Biochemist: The target is FliL, a flagellar protein from Desulfovibrionaceae, possibly just one domain of it. Where does our antibody Fv sit on it?

Target sequence: MRHATLPRLLAALLVCLLWPQAGHTQADAVVRGGTAVYPGLDVNIADGGRLARLHIAFEAQCVDAPSAQMAASPQTREAILLFLRDKTATELATVPGKRQFKQDLMAVMNKAMGGPRVVRLYFLQLVVL

Starting Fv: VH: EVQLVQSGAEVKKPGSSVKVSCKASGYDFEYALMHWVRQAPGQGLEWIGEISARSGQTNYNQKFKDRATLTVDKSTSTAYMELSSLRSEDTAVYYCARDYPEGGGGVITDIWGQGTLVTVSS VL: DIQMTQSPSSVSASVGDRVTITCKASQGIDLDLAWYQQKPGKSPKLLIYAAGKLQSGVPSRFSDSGSGTDFTLTISSLQPEDFATYFCQQDYKGRITFGGGTKVEIK

Predicted complex (target, then binder):
Amino acid sequence: MRHATLPRLLAALLVCLLWPQAGHTQADAVVRGGTAVYPGLDVNIADGGRLARLHIAFEAQCVDAPSAQMAASPQTREAILLFLRDKTATELATVPGKRQFKQDLMAVMNKAMGGPRVVRLYFLQLVVL
Amino acid sequence: EVQLVQSGAEVKKPGSSVKVSCKASGYDFEYALMHWVRQAPGQGLEWIGEISARSGQTNYNQKFKDRATLTVDKSTSTAYMELSSLRSEDTAVYYCARDYPEGGGGVITDIWGQGTLVTVSS
Amino acid sequence: DIQMTQSPSSVSASVGDRVTITCKASQGIDLDLAWYQQKPGKSPKLLIYAAGKLQSGVPSRFSDSGSGTDFTLTISSLQPEDFATYFCQQDYKGRITFGGGTKVEIK
Repeated sequence: MRHATLPRLLAALLVCLLWPQAGHTQADAVVRGGTAVYPGLDVNIADGGRLARLHIAFEAQCVDAPSAQMAASPQTREAILLFLRDKTATELATVPGKRQFKQDLMAVMNKAMGGPRVVRLYFLQLVVL
Repeated sequence: EVQLVQSGAEVKKPGSSVKVSCKASGYDFEYALMHWVRQAPGQGLEWIGEISARSGQTNYNQKFKDRATLTVDKSTSTAYMELSSLRSEDTAVYYCARDYPEGGGGVITDIWGQGTLVTVSS
Repeated sequence: DIQMTQSPSSVSASVGDRVTITCKASQGIDLDLAWYQQKPGKSPKLLIYAAGKLQSGVPSRFSDSGSGTDFTLTISSLQPEDFATYFCQQDYKGRITFGGGTKVEIK
């Protein structure tokens, strides 16, 4: 194998690994001060006899920076994803349903964190596709 | 009983500063946010900023960011708002208001202080 | 900043009337809207938050509707204690702005 072909194979593998993550990853939460930022989570949810896709992006304002780190943790993220997978397109179609969903998400996060650490959620996107 | 009690009215000269206090009672001070809102005579409401009582983390209206300072004293459950470089247009009633989360999202300012009149005149 | 355009600026009404006040946000604010009542010389009082949830102790004649950009406060049958100024407030992403207010006056 020539020296020039080996570096191209390694670069191509790195690009493939990075590219699918950029297009398909559940983006990691980012902590900014006392806020955990979830820039995008995607899950399949039920819509009658078929699947719909739930996309959310939100910020969790917390009581302090350690709480924001907990809100962004893999454990909290897993609890969020399990909660999202239980949702249906029907319940998210109404204003009361969306309000309840936001309240329930905050409660799920606080339960996963062992206390009332999340103070407010701000939804950038809450879309069923 | 949840209460927010503010310091008394003040008369200030242009160019000076004012510091308004807001003493909280009847709830877990460190769990809530404190907002500051002002209202010029005959005018609407204008948000100045918020502070986390637990961490001291602040978020300011950009209009006030250079002149307003929000602080808390956890040991006395008291929030403070200081406004510097006062001008006549800063004449207003200044309110503190707690934001005690119920969940769901949005600001929930259910308890307000009685207001503090600050008059800026020569 | 998100501008809240509130209309009308005033309304003259009688006891028993249905009163409707509107707020329009300059961009989408999701459900992050609240309504306040303020009487002369008093602090604002929260009526409705999260675009539809009635605060404890607030009479059921107060309701709202809307989402996104267009919101409406309704008083279904005006009472003597309802003569006041009403404000909407948005808090989307923590950048709070208020509507200009609507004064509800005795006709």

Structural biologist: It covers FliL strands around Q61 and V119 to L124, loops containing V63, D64 and P116, and a helical face including R99 and K102. Numbering is sequential along each chain, not by an antibody scheme. All structures and outcomes here are computed, with no experimental confirmation.

Biochemist: What does the first step, heavy-chain D99->Y/G103->D, do?

Structural biologist: It is predicted to improve binding and becomes the current lead. In CDR-H3, position 99 trades a salt bridge with FliL R120 for a hydrogen bond and packing, and heavy-chain H35 gains a hydrogen bond to that arginine. The new aspartate only grazes FliL A107. An aromatic ring plausibly suits arginine's flat end, but neither substitution is tested alone.

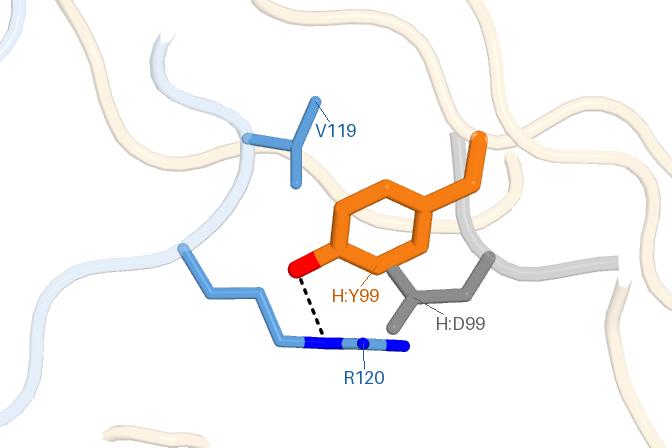
Heavy-chain D99->Y beside FliL V119 and R120, with the old side chain gray, the new one orange and target residues blue. These views use one predicted model apiece and draw its polar contacts as dashes; the text goes by what most predictions agree on, which may be fewer bonds.

Biochemist: And heavy-chain S52->A with light-chain L31->D?

Structural biologist: That pair underperforms in silico and is dropped. Alanine in CDR-H2 loses serine's hydrogen bond to the FliL V63 backbone. Aspartate in CDR-L1 forms a salt bridge with FliL R99 but gives up leucine's packing against K98 and R99. Either loss could matter.

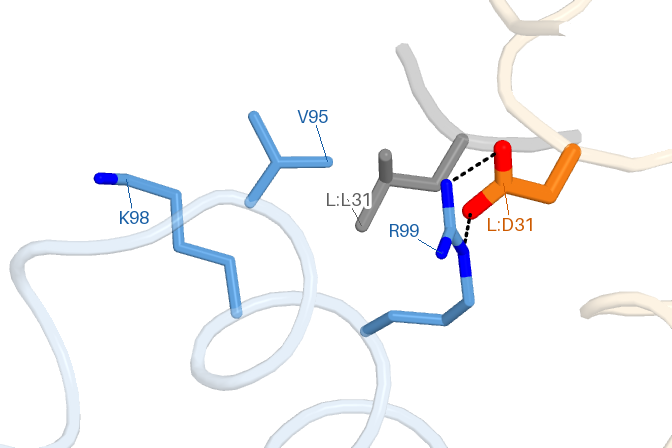
Light-chain L31->D near FliL V95, K98 and R99.

Biochemist: What about heavy-chain G104->H with light-chain D91->E?

Structural biologist: It is predicted to bind worse, so the current lead stays. Histidine, like glycine, only brushes FliL Q103 and A107. Glutamate in CDR-L3 keeps the packing and salt bridge with FliL R120 and adds a hydrogen bond to Y122. These contacts don't explain the decline.

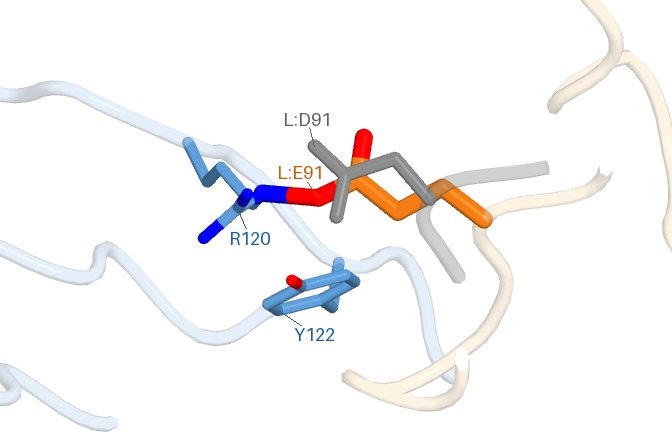
Light-chain D91->E with FliL R120 and Y122.

Biochemist: How does light-chain L31->W/A50->Y fare?

Structural biologist: It is about level by the score and isn't kept. Tryptophan extends the packing to FliL K102, and tyrosine in CDR-L2 reaches Q103, while heavy-chain H35 loses its hydrogen bond to FliL R120. Covering more of this helix brings no net predicted gain.

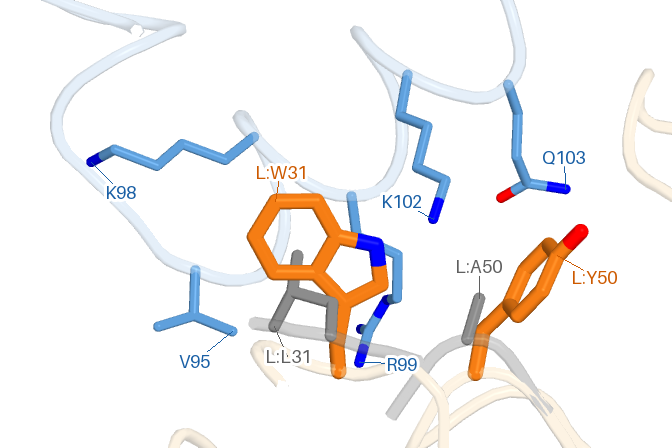
Light-chain L31->W/A50->Y facing FliL V95, K98, R99, K102 and Q103.

Biochemist: And heavy-chain Y31->L with light-chain A51->W?

Structural biologist: This step is predicted to impair binding and is set aside. Tryptophan lies across a broad FliL patch including R99, M106 and F123. However, leucine in CDR-H1 loses tyrosine's packing against FliL P116, and heavy-chain S55 lets go of FliL V63 and D64. Gains under one chain may come at the other's expense.

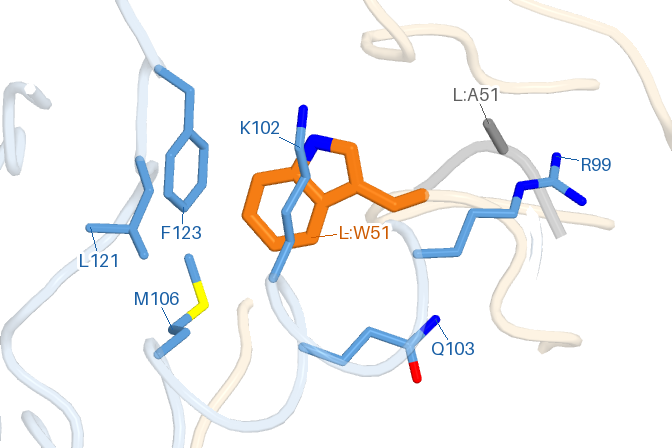
Light-chain A51->W among FliL R99, K102, Q103, M106, L121 and F123, with the old binder laid onto the new pose.

Biochemist: What happens with heavy-chain Y99->K and light-chain L31->G?

Structural biologist: The design is predicted to bind far worse, and the current lead stands. The tyrosine against FliL R120 and the leucine against K98 and R99 are both gone. No reliable pose emerges, so repulsion between lysine and FliL R120 is only an inference.

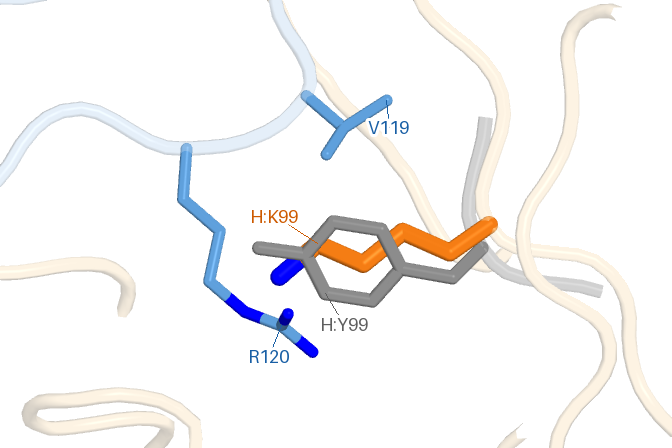
Heavy-chain Y99->K with FliL V119 and R120.

Biochemist: And heavy-chain P101->I with light-chain A51->E?

Structural biologist: That is far inferior by the score and is discarded. In the current lead, the proline rests on FliL P116 and V119, and the alanine's backbone hydrogen-bonds to R99. The variant can't be placed with confidence. Proline may help shape CDR-H3, but either substitution could be responsible.

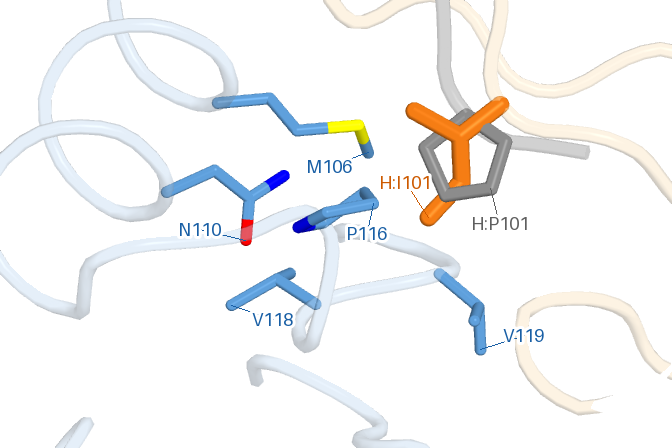
Heavy-chain P101->I near FliL M106, N110, P116, V118 and V119.

Biochemist: How about heavy-chain Y31->I/Y100->K?

Structural biologist: It is predicted to diminish binding and isn't carried forward. Isoleucine still meets FliL P116, and position 100 has no stable target contact before or after. Heavy-chain P101 loses its packing against FliL P116, which suggests an indirect effect on the loop.

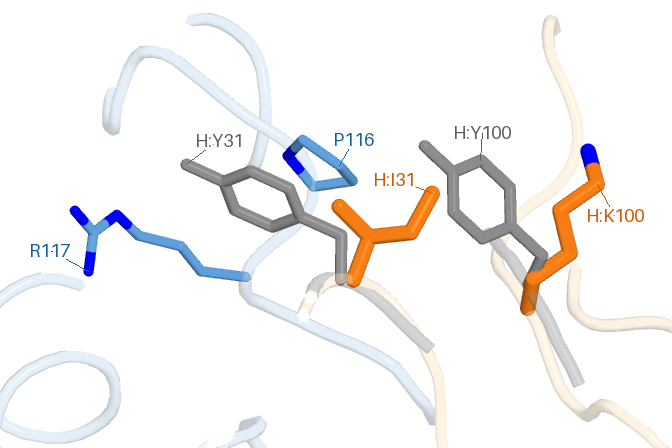
Heavy-chain Y31->I/Y100->K with FliL P116 and R117.

Biochemist: What does heavy-chain S52->V do alone?

Structural biologist: It outperforms in silico and becomes the current lead. Valine replaces the hydrogen bond to the FliL V63 backbone with packing against that residue. Heavy-chain S55 gains a backbone-to-backbone hydrogen bond there, and light-chain K93 settles against FliL L124. Valine probably supplies nonpolar contact that the earlier alanine is too small to make.

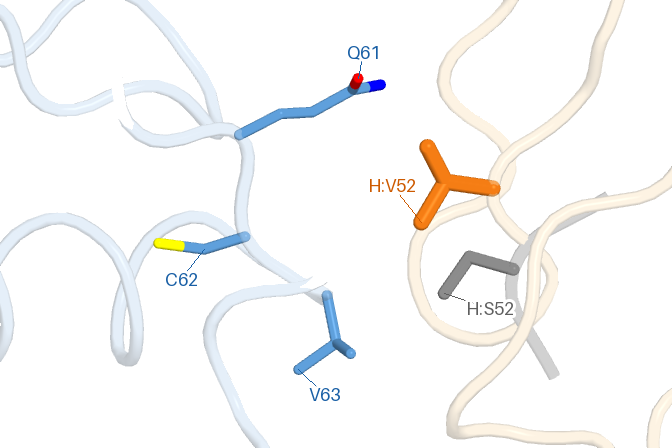
Heavy-chain S52->V beside FliL Q61, C62 and V63.

Biochemist: And heavy-chain R54->I/G104->R?

Structural biologist: The pair is predicted to boost binding, and both join the current lead. Isoleucine keeps the packing against FliL V63 and gives up a salt bridge to D64, but also removes a positive charge near FliL R117. Where glycine hardly touches the target, the new arginine lies against FliL P116 and hydrogen-bonds to the V118 backbone. Light-chain K93 also gains a salt bridge with FliL E59.

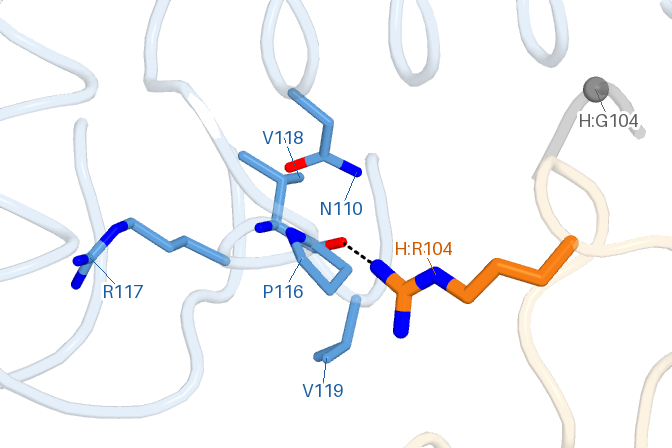
Heavy-chain G104->R near FliL N110 and P116 to V119, with the old binder laid onto the new pose.

Biochemist: What about heavy-chain L33->D?

Structural biologist: It is predicted to impair binding severely, so leucine stays. That CDR-H1 side chain sits against FliL V119, and the variant yields no trustworthy pose. A charge is probably costly against this nonpolar spot.

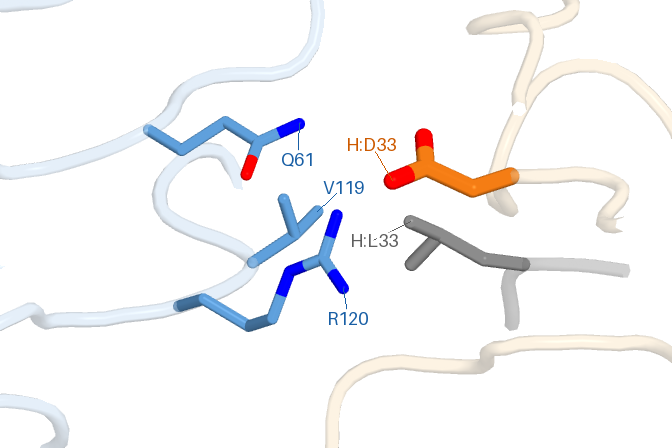
Heavy-chain L33->D with FliL Q61, V119 and R120.

Biochemist: And the reversal, heavy-chain R104->G?

Structural biologist: It is inferior by the score, so arginine is retained. Glycine makes a backbone hydrogen bond to FliL Q103 but loses the contacts with P116 and V118. This isolates a predicted benefit of heavy-chain R104, whereas heavy-chain I54 has no such direct comparison.

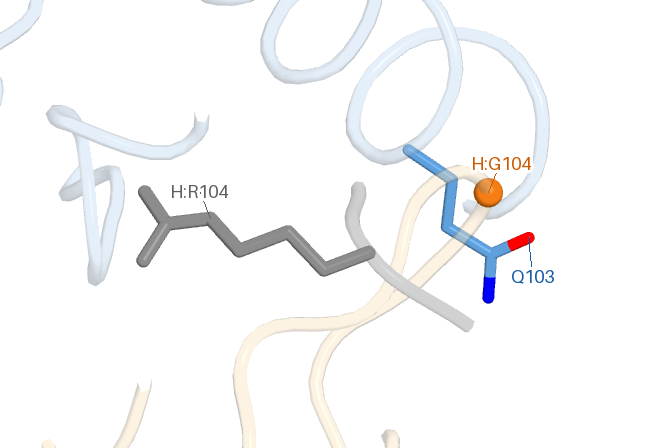
Heavy-chain R104->G beside FliL Q103, with the old binder laid onto the new pose.

Biochemist: How does light-chain G52->Y do?

Structural biologist: It underperforms by a wide margin in silico and is dropped. Glycine in CDR-L2 only skims FliL R99, while tyrosine packs against V95, and light-chain K93 loses its salt bridge to FliL E59. That hardly explains so large a fall; the loop may need glycine's small size or backbone freedom.

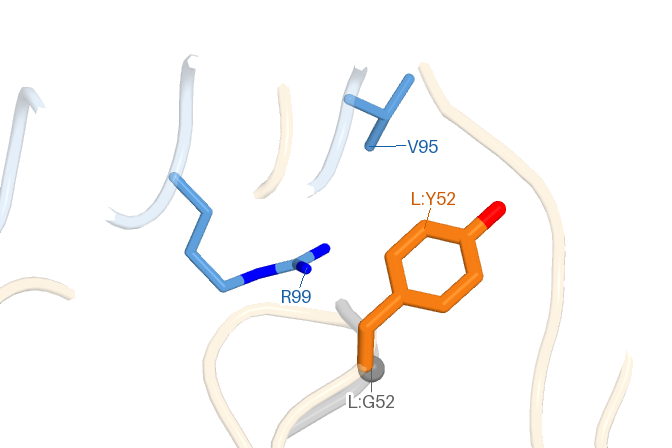
Light-chain G52->Y near FliL V95 and R99, with the old binder laid onto the new pose.

Biochemist: What do heavy-chain Y99->K and light-chain L31->G do on this current lead?

Structural biologist: They are again predicted to diminish binding greatly, and neither is kept. This time a shifted pose shows lysine near the like-charged FliL R120, where tyrosine had packed. Glycine loses leucine's packing, which in this lead is against FliL V95, and heavy-chain E50 loses its hydrogen bond to FliL Q61. Repulsion fits, but the substitutions remain unseparated.

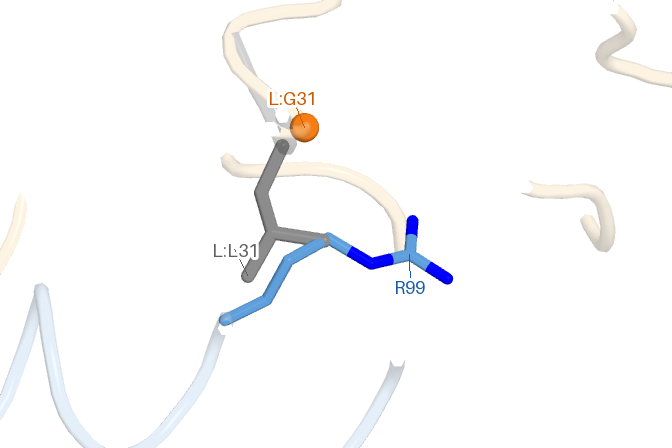
Light-chain L31->G beside FliL R99, with the old binder laid onto the new pose.

Biochemist: Which design is best overall?

Structural biologist: The one carrying heavy-chain S52->V/R54->I/D99->Y/G103->D/G104->R, with the light chain unchanged. It is predicted to bind far better than the start, with a confidently modelled interface.

Final Fv: VH: EVQLVQSGAEVKKPGSSVKVSCKASGYDFEYALMHWVRQAPGQGLEWIGEIVAISGQTNYNQKFKDRATLTVDKSTSTAYMELSSLRSEDTAVYYCARYYPEDRGGVITDIWGQGTLVTVSS VL: DIQMTQSPSSVSASVGDRVTITCKASQGIDLDLAWYQQKPGKSPKLLIYAAGKLQSGVPSRFSDSGSGTDFTLTISSLQPEDFATYFCQQDYKGRITFGGGTKVEIK

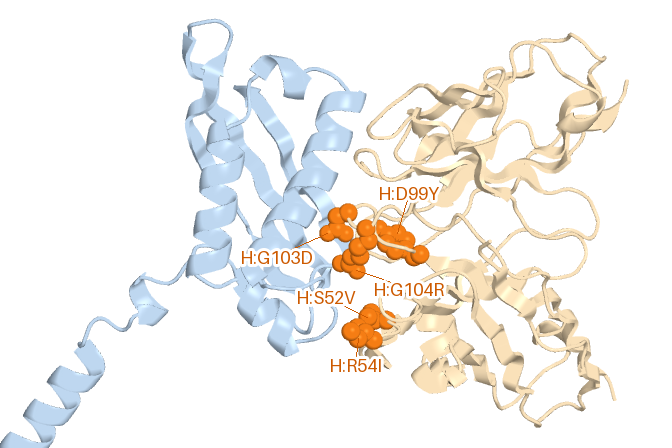
The whole final complex, with FliL pale blue, the Fv pale orange and side chains that differ from the start as orange spheres.

Biochemist: So what does FliL want from a binder?

Structural biologist: The predictions favor nonpolar side chains at heavy-chain 33 and 101 against FliL V119, and at heavy-chain 52 and perhaps 54 against FliL V63. Around FliL R120, they favor an aromatic heavy-chain Y99, with salt bridges from heavy-chain E50 and light-chain D91. Heavy-chain R104 supplies reach and a hydrogen-bond donor for the FliL P116 loop, while heavy-chain D103 hydrogen-bonds to FliL N110. Light-chain D30 and K93 pair with FliL K102 and E59, and light-chain L31 covers the helix.

They disfavor aspartate at heavy-chain 33, glycine at heavy-chain 104 and tyrosine at light-chain 52. From paired substitutions only, they also caution against lysine at heavy-chain 99, replacing heavy-chain P101, and glycine or aspartate at light-chain 31. Extra aromatic bulk against the helix brings no predicted gain in any variant here.